# Nanobody design against a DUF1653 domain-containing protein

The target is a DUF1653 domain-containing protein from Peptostreptococcaceae: MLNKLAQNQFVKITKPHKDYVEYGIVTKTNHDENEYEILYMGFLNQNGEFLSYPTEVQRLLERLKITDGIFEEVKEAKIRRKMNKWMDENFDKVVREFH

The starting nanobody, numbered sequentially along its chain: QVQLQESGGGVVGPGGSLRLACAFSGRIFSTGYAAWFRQTPGEERDFVAAISARSGRISYGDFVEGRFTITRDNAKNTVNLQMNFLKPEDTADYYCAAIGSIDSATYTPYWGQGTQVTVSS

Modelled complex:
Amino acid sequence: MLNKLAQNQFVKITKPHKDYVEYGIVTKTNHDENEYEILYMGFLNQNGEFLSYPTEVQRLLERLKITDGIFEEVKEAKIRRKMNKWMDENFDKVVREFH
Amino acid sequence: QVQLQESGGGVVGPGGSLRLACAFSGRIFSTGYAAWFRQTPGEERDFVAAISARSGRISYGDFVEGRFTITRDNAKNTVNLQMNFLKPEDTADYYCAAIGSIDSATYTPYWGQGTQVTVSS
Repeated sequence: MLNKLAQNQFVKITKPHKDYVEYGIVTKTNHDENEYEILYMGFLNQNGEFLSYPTEVQRLLERLKITDGIFEEVKEAKIRRKMNKWMDENFDKVVREFH
Repeated sequence: QVQLQESGGGVVGPGGSLRLACAFSGRIFSTGYAAWFRQTPGEERDFVAAISARSGRISYGDFVEGRFTITRDNAKNTVNLQMNFLKPEDTADYYCAAIGSIDSATYTPYWGQGTQVTVSS
């Protein structure tokens, strides 16, 4: 289950108690704890538009067990383009999170 | 895979200049960043400069204060760091990195071995 997503890979996150899907990048995988560390980038609104969170890296990092939600590859090319734009705009704030 | 080779480090007096170069070989990124970091013993790596492959956007660490200039030469596949007005506190190992994506969904970091810059009075 944990081997499904790699470190530094874009991820789509669905949690049972949230009405919206979130997007981010896996910054760490922890096989011993079956955890991902996620740097959140944003979410899709009801119109399918990608909205980014304000970039405060400490508030955007979260450790999640593989049982805390559904973690998937981001297959939609339009969403990946927006996520890559986010990376370009925020690289200097997040560069230390790449391993 | 990508290989990186730094060059240009050395010893210089305060106020001096050095030009670091990072040569890339291997796969060309569709998106990503070339970057320089520095590290002193016992400390975390510190961000020096980055240049985006996609947009050409450049960013510098706060301590640079206009003294360094990052440039990229796509024909030679190199990234250079011109360092001017060097101070003793710039003494560090300088690492180039390529952090990029060929699939537009995974950013893979590649690190060079580092090149030492020593600024001594």

Nothing here has been measured: every structure and every effect on binding is a computed prediction.

1. Our first candidate makes the swaps S55->Y in CDR2 and P109->Y in CDR3, and is predicted to diminish binding sharply. In the starting design, S55 hydrogen-bonds to the target's D88, while P109 grazes its N8 and H99. Two bulky rings may be more than these sites can hold, but the model cannot place the candidate reliably, so we have no new contacts to check.

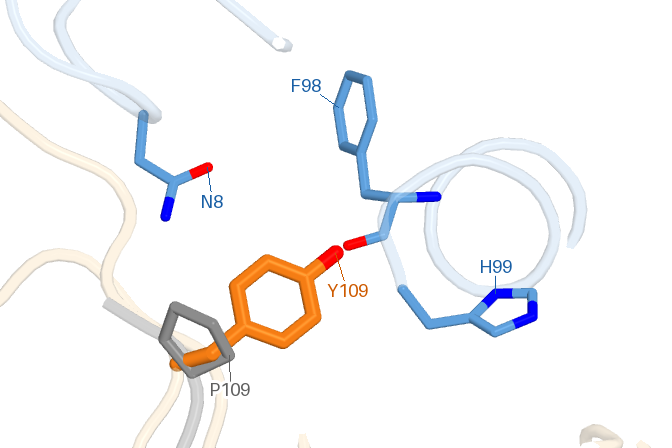
P109->Y near the target's N8, F98 and H99, with the old side chain gray, the new one orange and target residues blue. Dashes in these pictures mark polar contacts in a single prediction; some don't hold up in repeat predictions, and the text doesn't count them.

2. Next come A105->I and P109->V, both in CDR3. Together they are predicted to impair binding, and the pose becomes uncertain. A105 pairs backbone to backbone with F10, on a target strand. Isoleucine could in principle keep that bond, so we might suspect crowding, or a looser loop once the proline is gone.

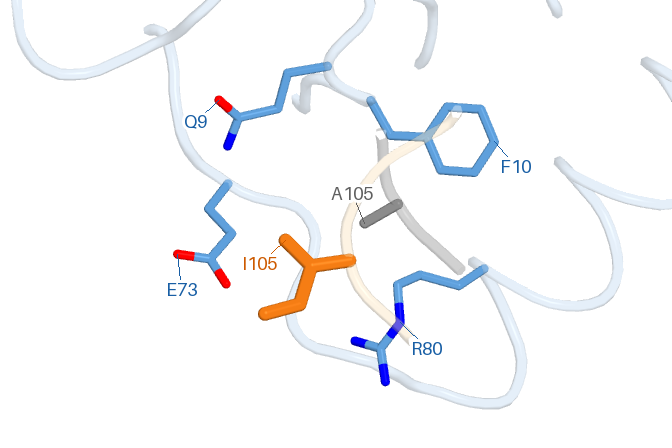
A105->I beside the target's Q9, F10, E73 and R80.

3. The pair S52->N in CDR2 and T108->I in CDR3 is predicted to improve binding, and becomes the running best. S52 hydrogen-bonded to the target's D88. The longer asparagine keeps that bond, reaches the D88 backbone too, and rests against the target's F91. Elsewhere, the binder's F47, S59 and Y60 pick up the target's R96, while S55 lets go of D88. Position 108 has no lasting contact before or after, so N52 is the likelier contributor, though neither swap is tried alone.

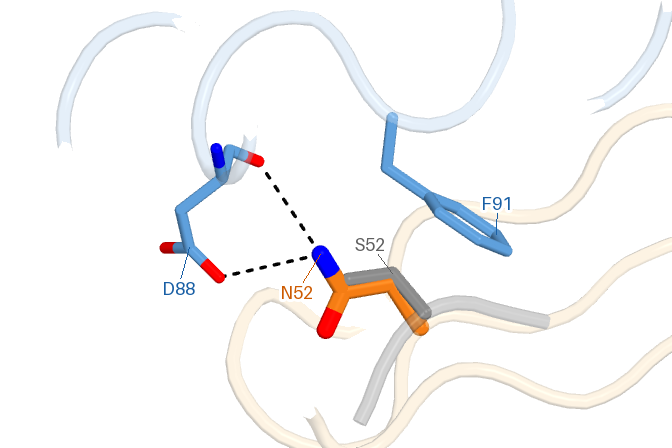
S52->N with the target's D88 and F91, the earlier binder overlaid on the new pose.

4. With Y33->K, I51->F, S59->R and Y107->I, the candidate is predicted to impair binding severely. In the running best, Y33 of CDR1 bonds to the target's M87 and D88 and leans on F91. Y107 of CDR3 nestles against the target's F10 and M87 and bonds to N8 and N84. Neither replacement offers an aromatic ring or a hydroxyl, a plausible cost, although no dependable pose emerges.

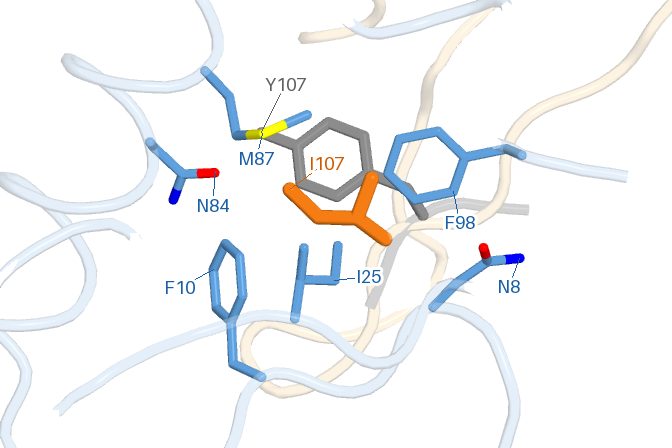
Y107->I among the target's N8, F10, I25, N84, M87 and F98.

5. Now take Y33->W, A50->L, R54->S and S104->P, which are predicted to diminish binding greatly. We cannot trust the new pose, but we can see what is at stake. A50 sits against the target's F91 and V95, perhaps with little room to grow, and R54 forms a salt bridge with its D88. S104 bonds to the target's R80 and, through its backbone, to N84; proline has neither a hydroxyl nor a backbone NH.

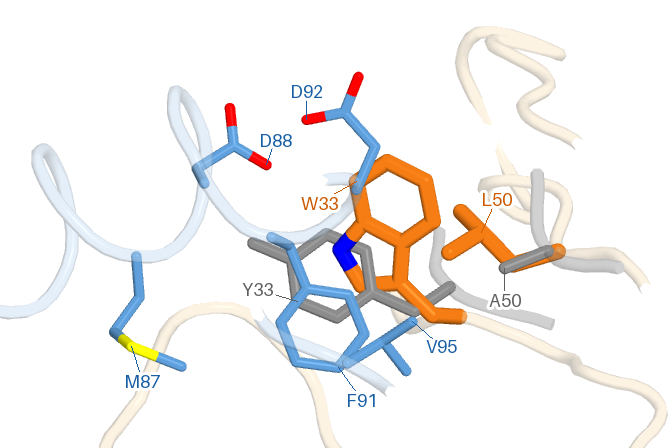
Y33->W and A50->L facing the target's M87, D88, F91, D92 and V95.

6. Here the swaps are neighbors, A50->F and N52->I, and they too are predicted to impair binding heavily, leaving the placement unresolved. Isoleucine cannot make the side-chain hydrogen bonds that N52 offers the target's D88. Phenylalanine, like leucine before it, may overfill the space next to the target's F91.

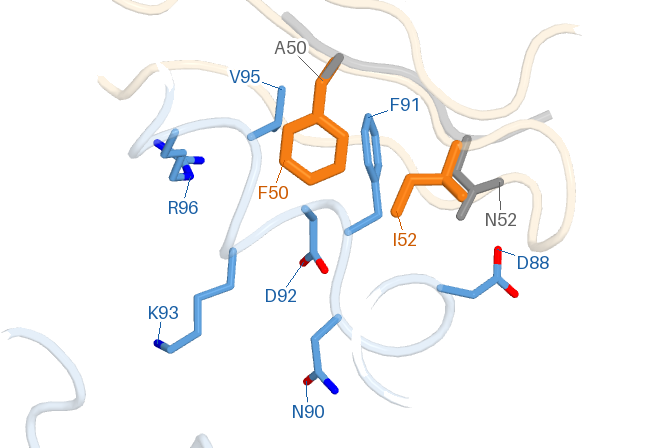
N52->I and A50->F overlaid on the earlier pose, along the target's D88, F91, D92, V95 and R96.

7. This candidate combines Y33->T, R54->K, T106->A and P109->S. It is predicted to diminish binding steeply, with no credible pose. Lysine preserves the charge facing the target's D88, but threonine is probably too short to stand in for Y33. Alanine also trims the side chain that touches the target's Q9.

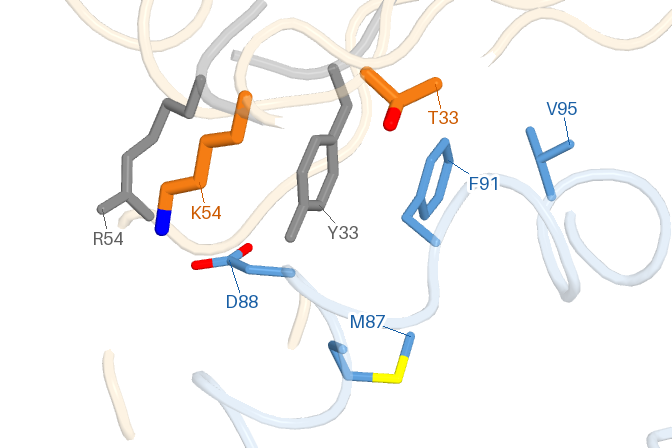
Y33->T and R54->K near the target's M87, D88, F91 and V95.

8. We turn to CDR3 alone, with I99->V, S104->Y, A105->L and Y107->G, a set predicted to impair binding badly. Glycine removes the whole ring that lies against the target's F10 and M87, while positions 104 and 105 gain bulk near its R80. Either could upset the loop's pairing with the target strand, but the pose is too uncertain to tell.

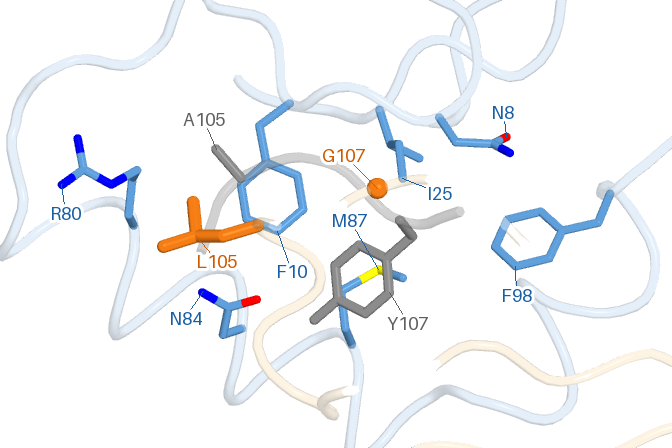
Y107->G and A105->L overlaid on the earlier pose, near the target's N8, F10, R80, N84 and M87.

9. The swaps A34->V, I99->A, Y107->K and P109->F are predicted to diminish binding drastically. Alanine shortens the side chain that meets the target's F98, and lysine brings a charge to the largely nonpolar site of Y107. Lost hydrophobic contact is a reasonable guess, though again no firm pose is found.

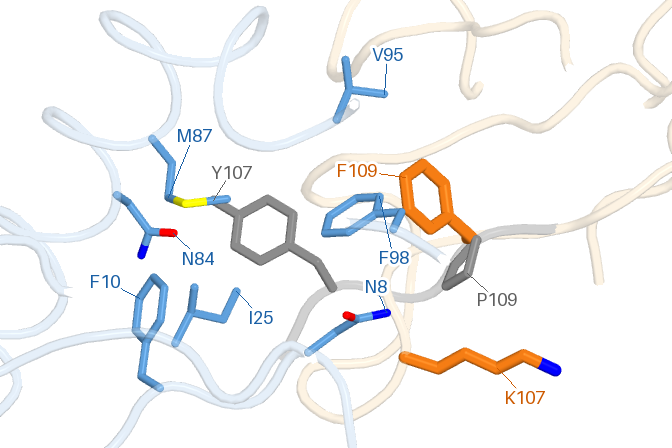
Y107->K and P109->F near the target's N8, F10, I25, M87, V95 and F98.

10. What about T31->I in CDR1 with S55->T in CDR2? They are predicted to leave binding about the same, and are not kept. T31 only brushes the target's D88, and S55 no longer holds it; neither replacement settles against the target. A few hydrogen bonds to its D88 and R96 drop out elsewhere, at no evident cost.

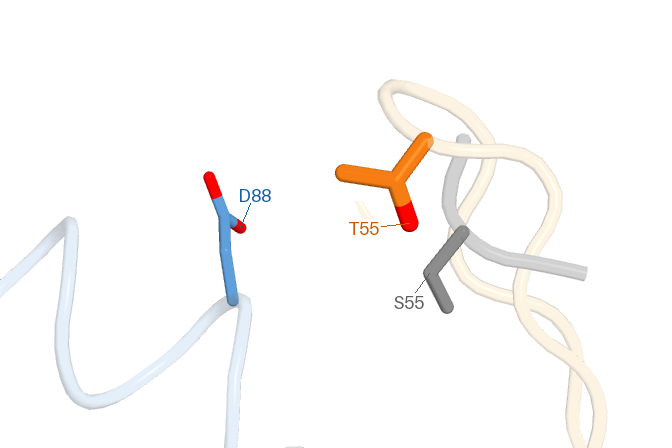
S55->T near the target's D88.

11. T31->I returns, joined by G32->A, I58->T and G100->A. This candidate is predicted to boost binding greatly, and all four swaps enter the running best. Of the new residues, only T58 reaches the target, just skimming F91. Elsewhere, the binder's Y33 closes on the target's D88, F37 meets R96, and R57 shifts its bond from the E89 backbone to that of D88, while N52 and S59 each give up a bond. These contacts do not explain so large a gain. Replacing glycines with alanines may steady CDR1 and CDR3, but that is an inference.

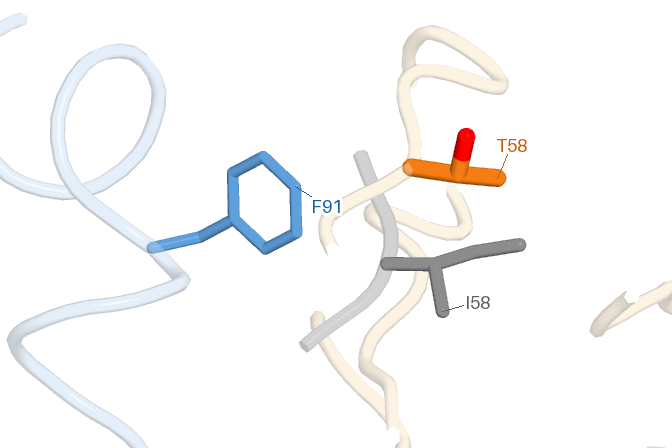
I58->T beside the target's F91.

12. The next pair is R54->S and I108->T, the latter restoring the starting residue. It is predicted to impair binding strongly. Serine is short and neutral, so the salt bridge to the target's D88 dwindles to a faint touch, and the binder's Y33 also loses part of its hold there. I108 had only grazed the target's N8, and threonine makes no stable contact. The lost charge pair is the likelier cause, though it is not isolated.

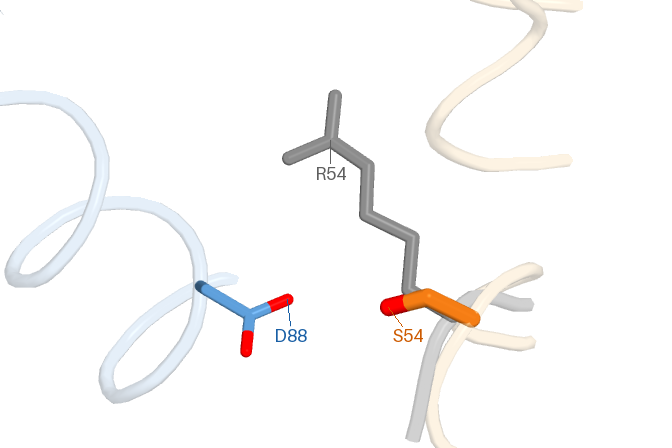
R54->S opposite the target's D88.

13. Combining N52->R, S59->D, A105->V and I108->L is predicted to diminish binding substantially, and the model finds no convincing placement. S59 bonds to the target's D92, so aspartate would set one negative charge against another. Arginine may be too long for the N52 site, and valine again adds bulk beside the target's F10.

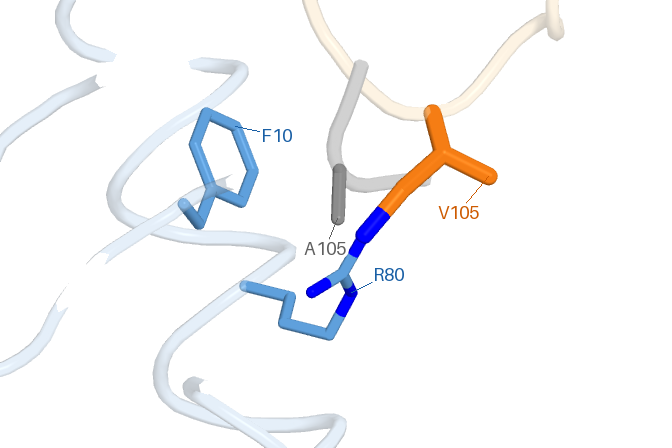
A105->V near the target's F10 and R80.

14. Back in CDR3, S104->G, A105->S, Y107->W and P109->A are predicted to impair binding by a wide margin. Glycine gives up the hydroxyl that bonds to the target's R80. Tryptophan stays aromatic, but may not fit where Y107 meets the target's F10, I25, M87 and F98. With the pose in doubt, we cannot separate these effects.

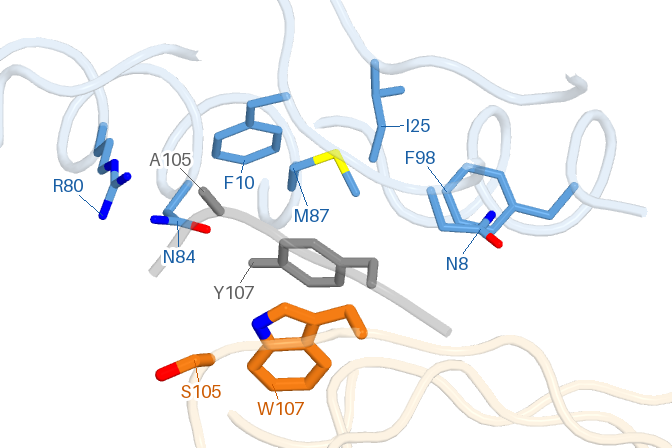
Y107->W and A105->S overlaid on the earlier pose, among the target's N8, F10, I25, N84, M87 and F98.

15. A candidate with Y33->H and S59->Y is predicted to diminish binding. Histidine keeps a bond to the target's D88 and contact with F91, but loses M87 and the backbone bonds, presumably because it is shorter. Y59 trades a bond to the target's D92 for one to the D88 backbone, and reaches F91. The R54 salt bridge also disappears, and the new contacts apparently do not compensate.

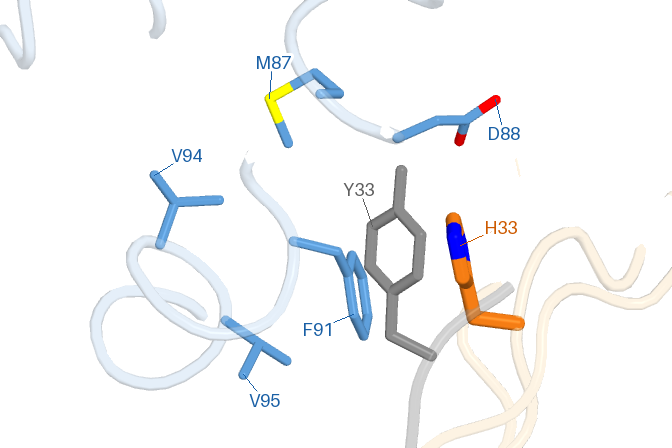
Y33->H facing the target's M87, D88, F91, V94 and V95.

16. Y33->R, R57->K, S59->N and I99->Q are together predicted to impair binding severely, with no reliable pose. I99 lies against the target's V94, V95 and F98, a greasy patch likely to suit glutamine poorly. Arginine might pair with the target's D88, but lacks the ring that Y33 lays against M87 and F91.

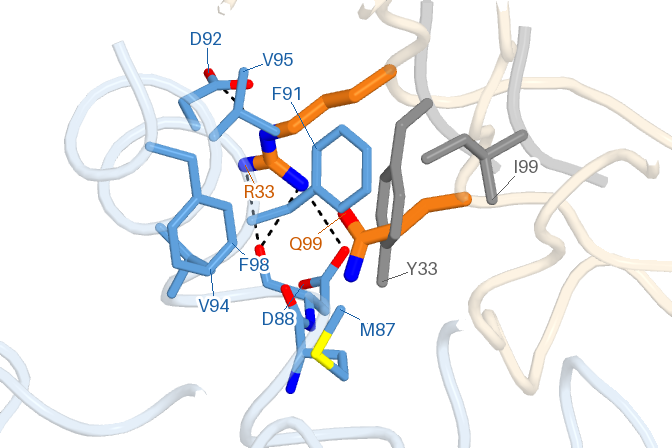
Y33->R and I99->Q near the target's M87, D88, F91, V94, V95 and F98.

The best design overall is candidate 11, carrying T31->I, G32->A, S52->N, I58->T, G100->A and T108->I. It is predicted to bind far better than the start, with moderate confidence in its interface: QVQLQESGGGVVGPGGSLRLACAFSGRIFSIAYAAWFRQTPGEERDFVAAINARSGRTSYGDFVEGRFTITRDNAKNTVNLQMNFLKPEDTADYYCAAIASIDSATYIPYWGQGTQVTVSS

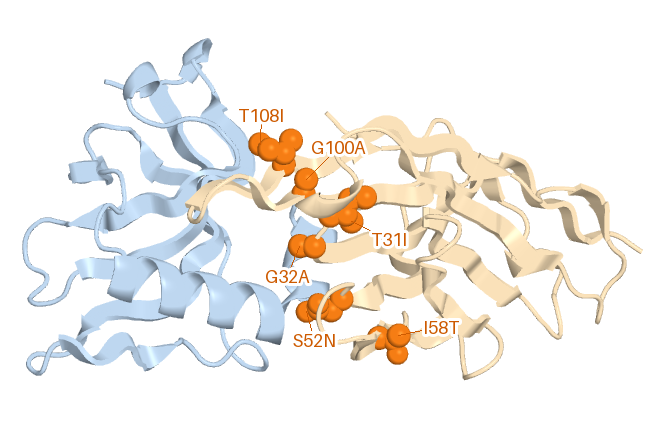
The final complex, with the target pale blue, the binder pale orange and the changed side chains as orange spheres.

So what does this target want? Along its helix, the predictions favor polar partners for D88: a tyrosine at binder position 33, an asparagine at 52, and arginines at 54 and 57. They favor nonpolar cover for the target's F91, V94, V95 and F98, supplied by Y33, F37, F47, I99 and a small A50, with a neutral S59 facing the target's D92. At the target strand, they favor backbone pairing with N8 and F10 through a compact A105 and a tyrosine at 107, with S104 bonding to the target's R80 and N84. Alanines at 32 and 100 may help by supporting the loops.

The predictions disfavor replacing either of those tyrosines or P109, enlarging positions 50 or 105, removing the charge at 54, and shrinking I99 or making it polar. Since every candidate changes several residues at once, these preferences are inferred from combinations.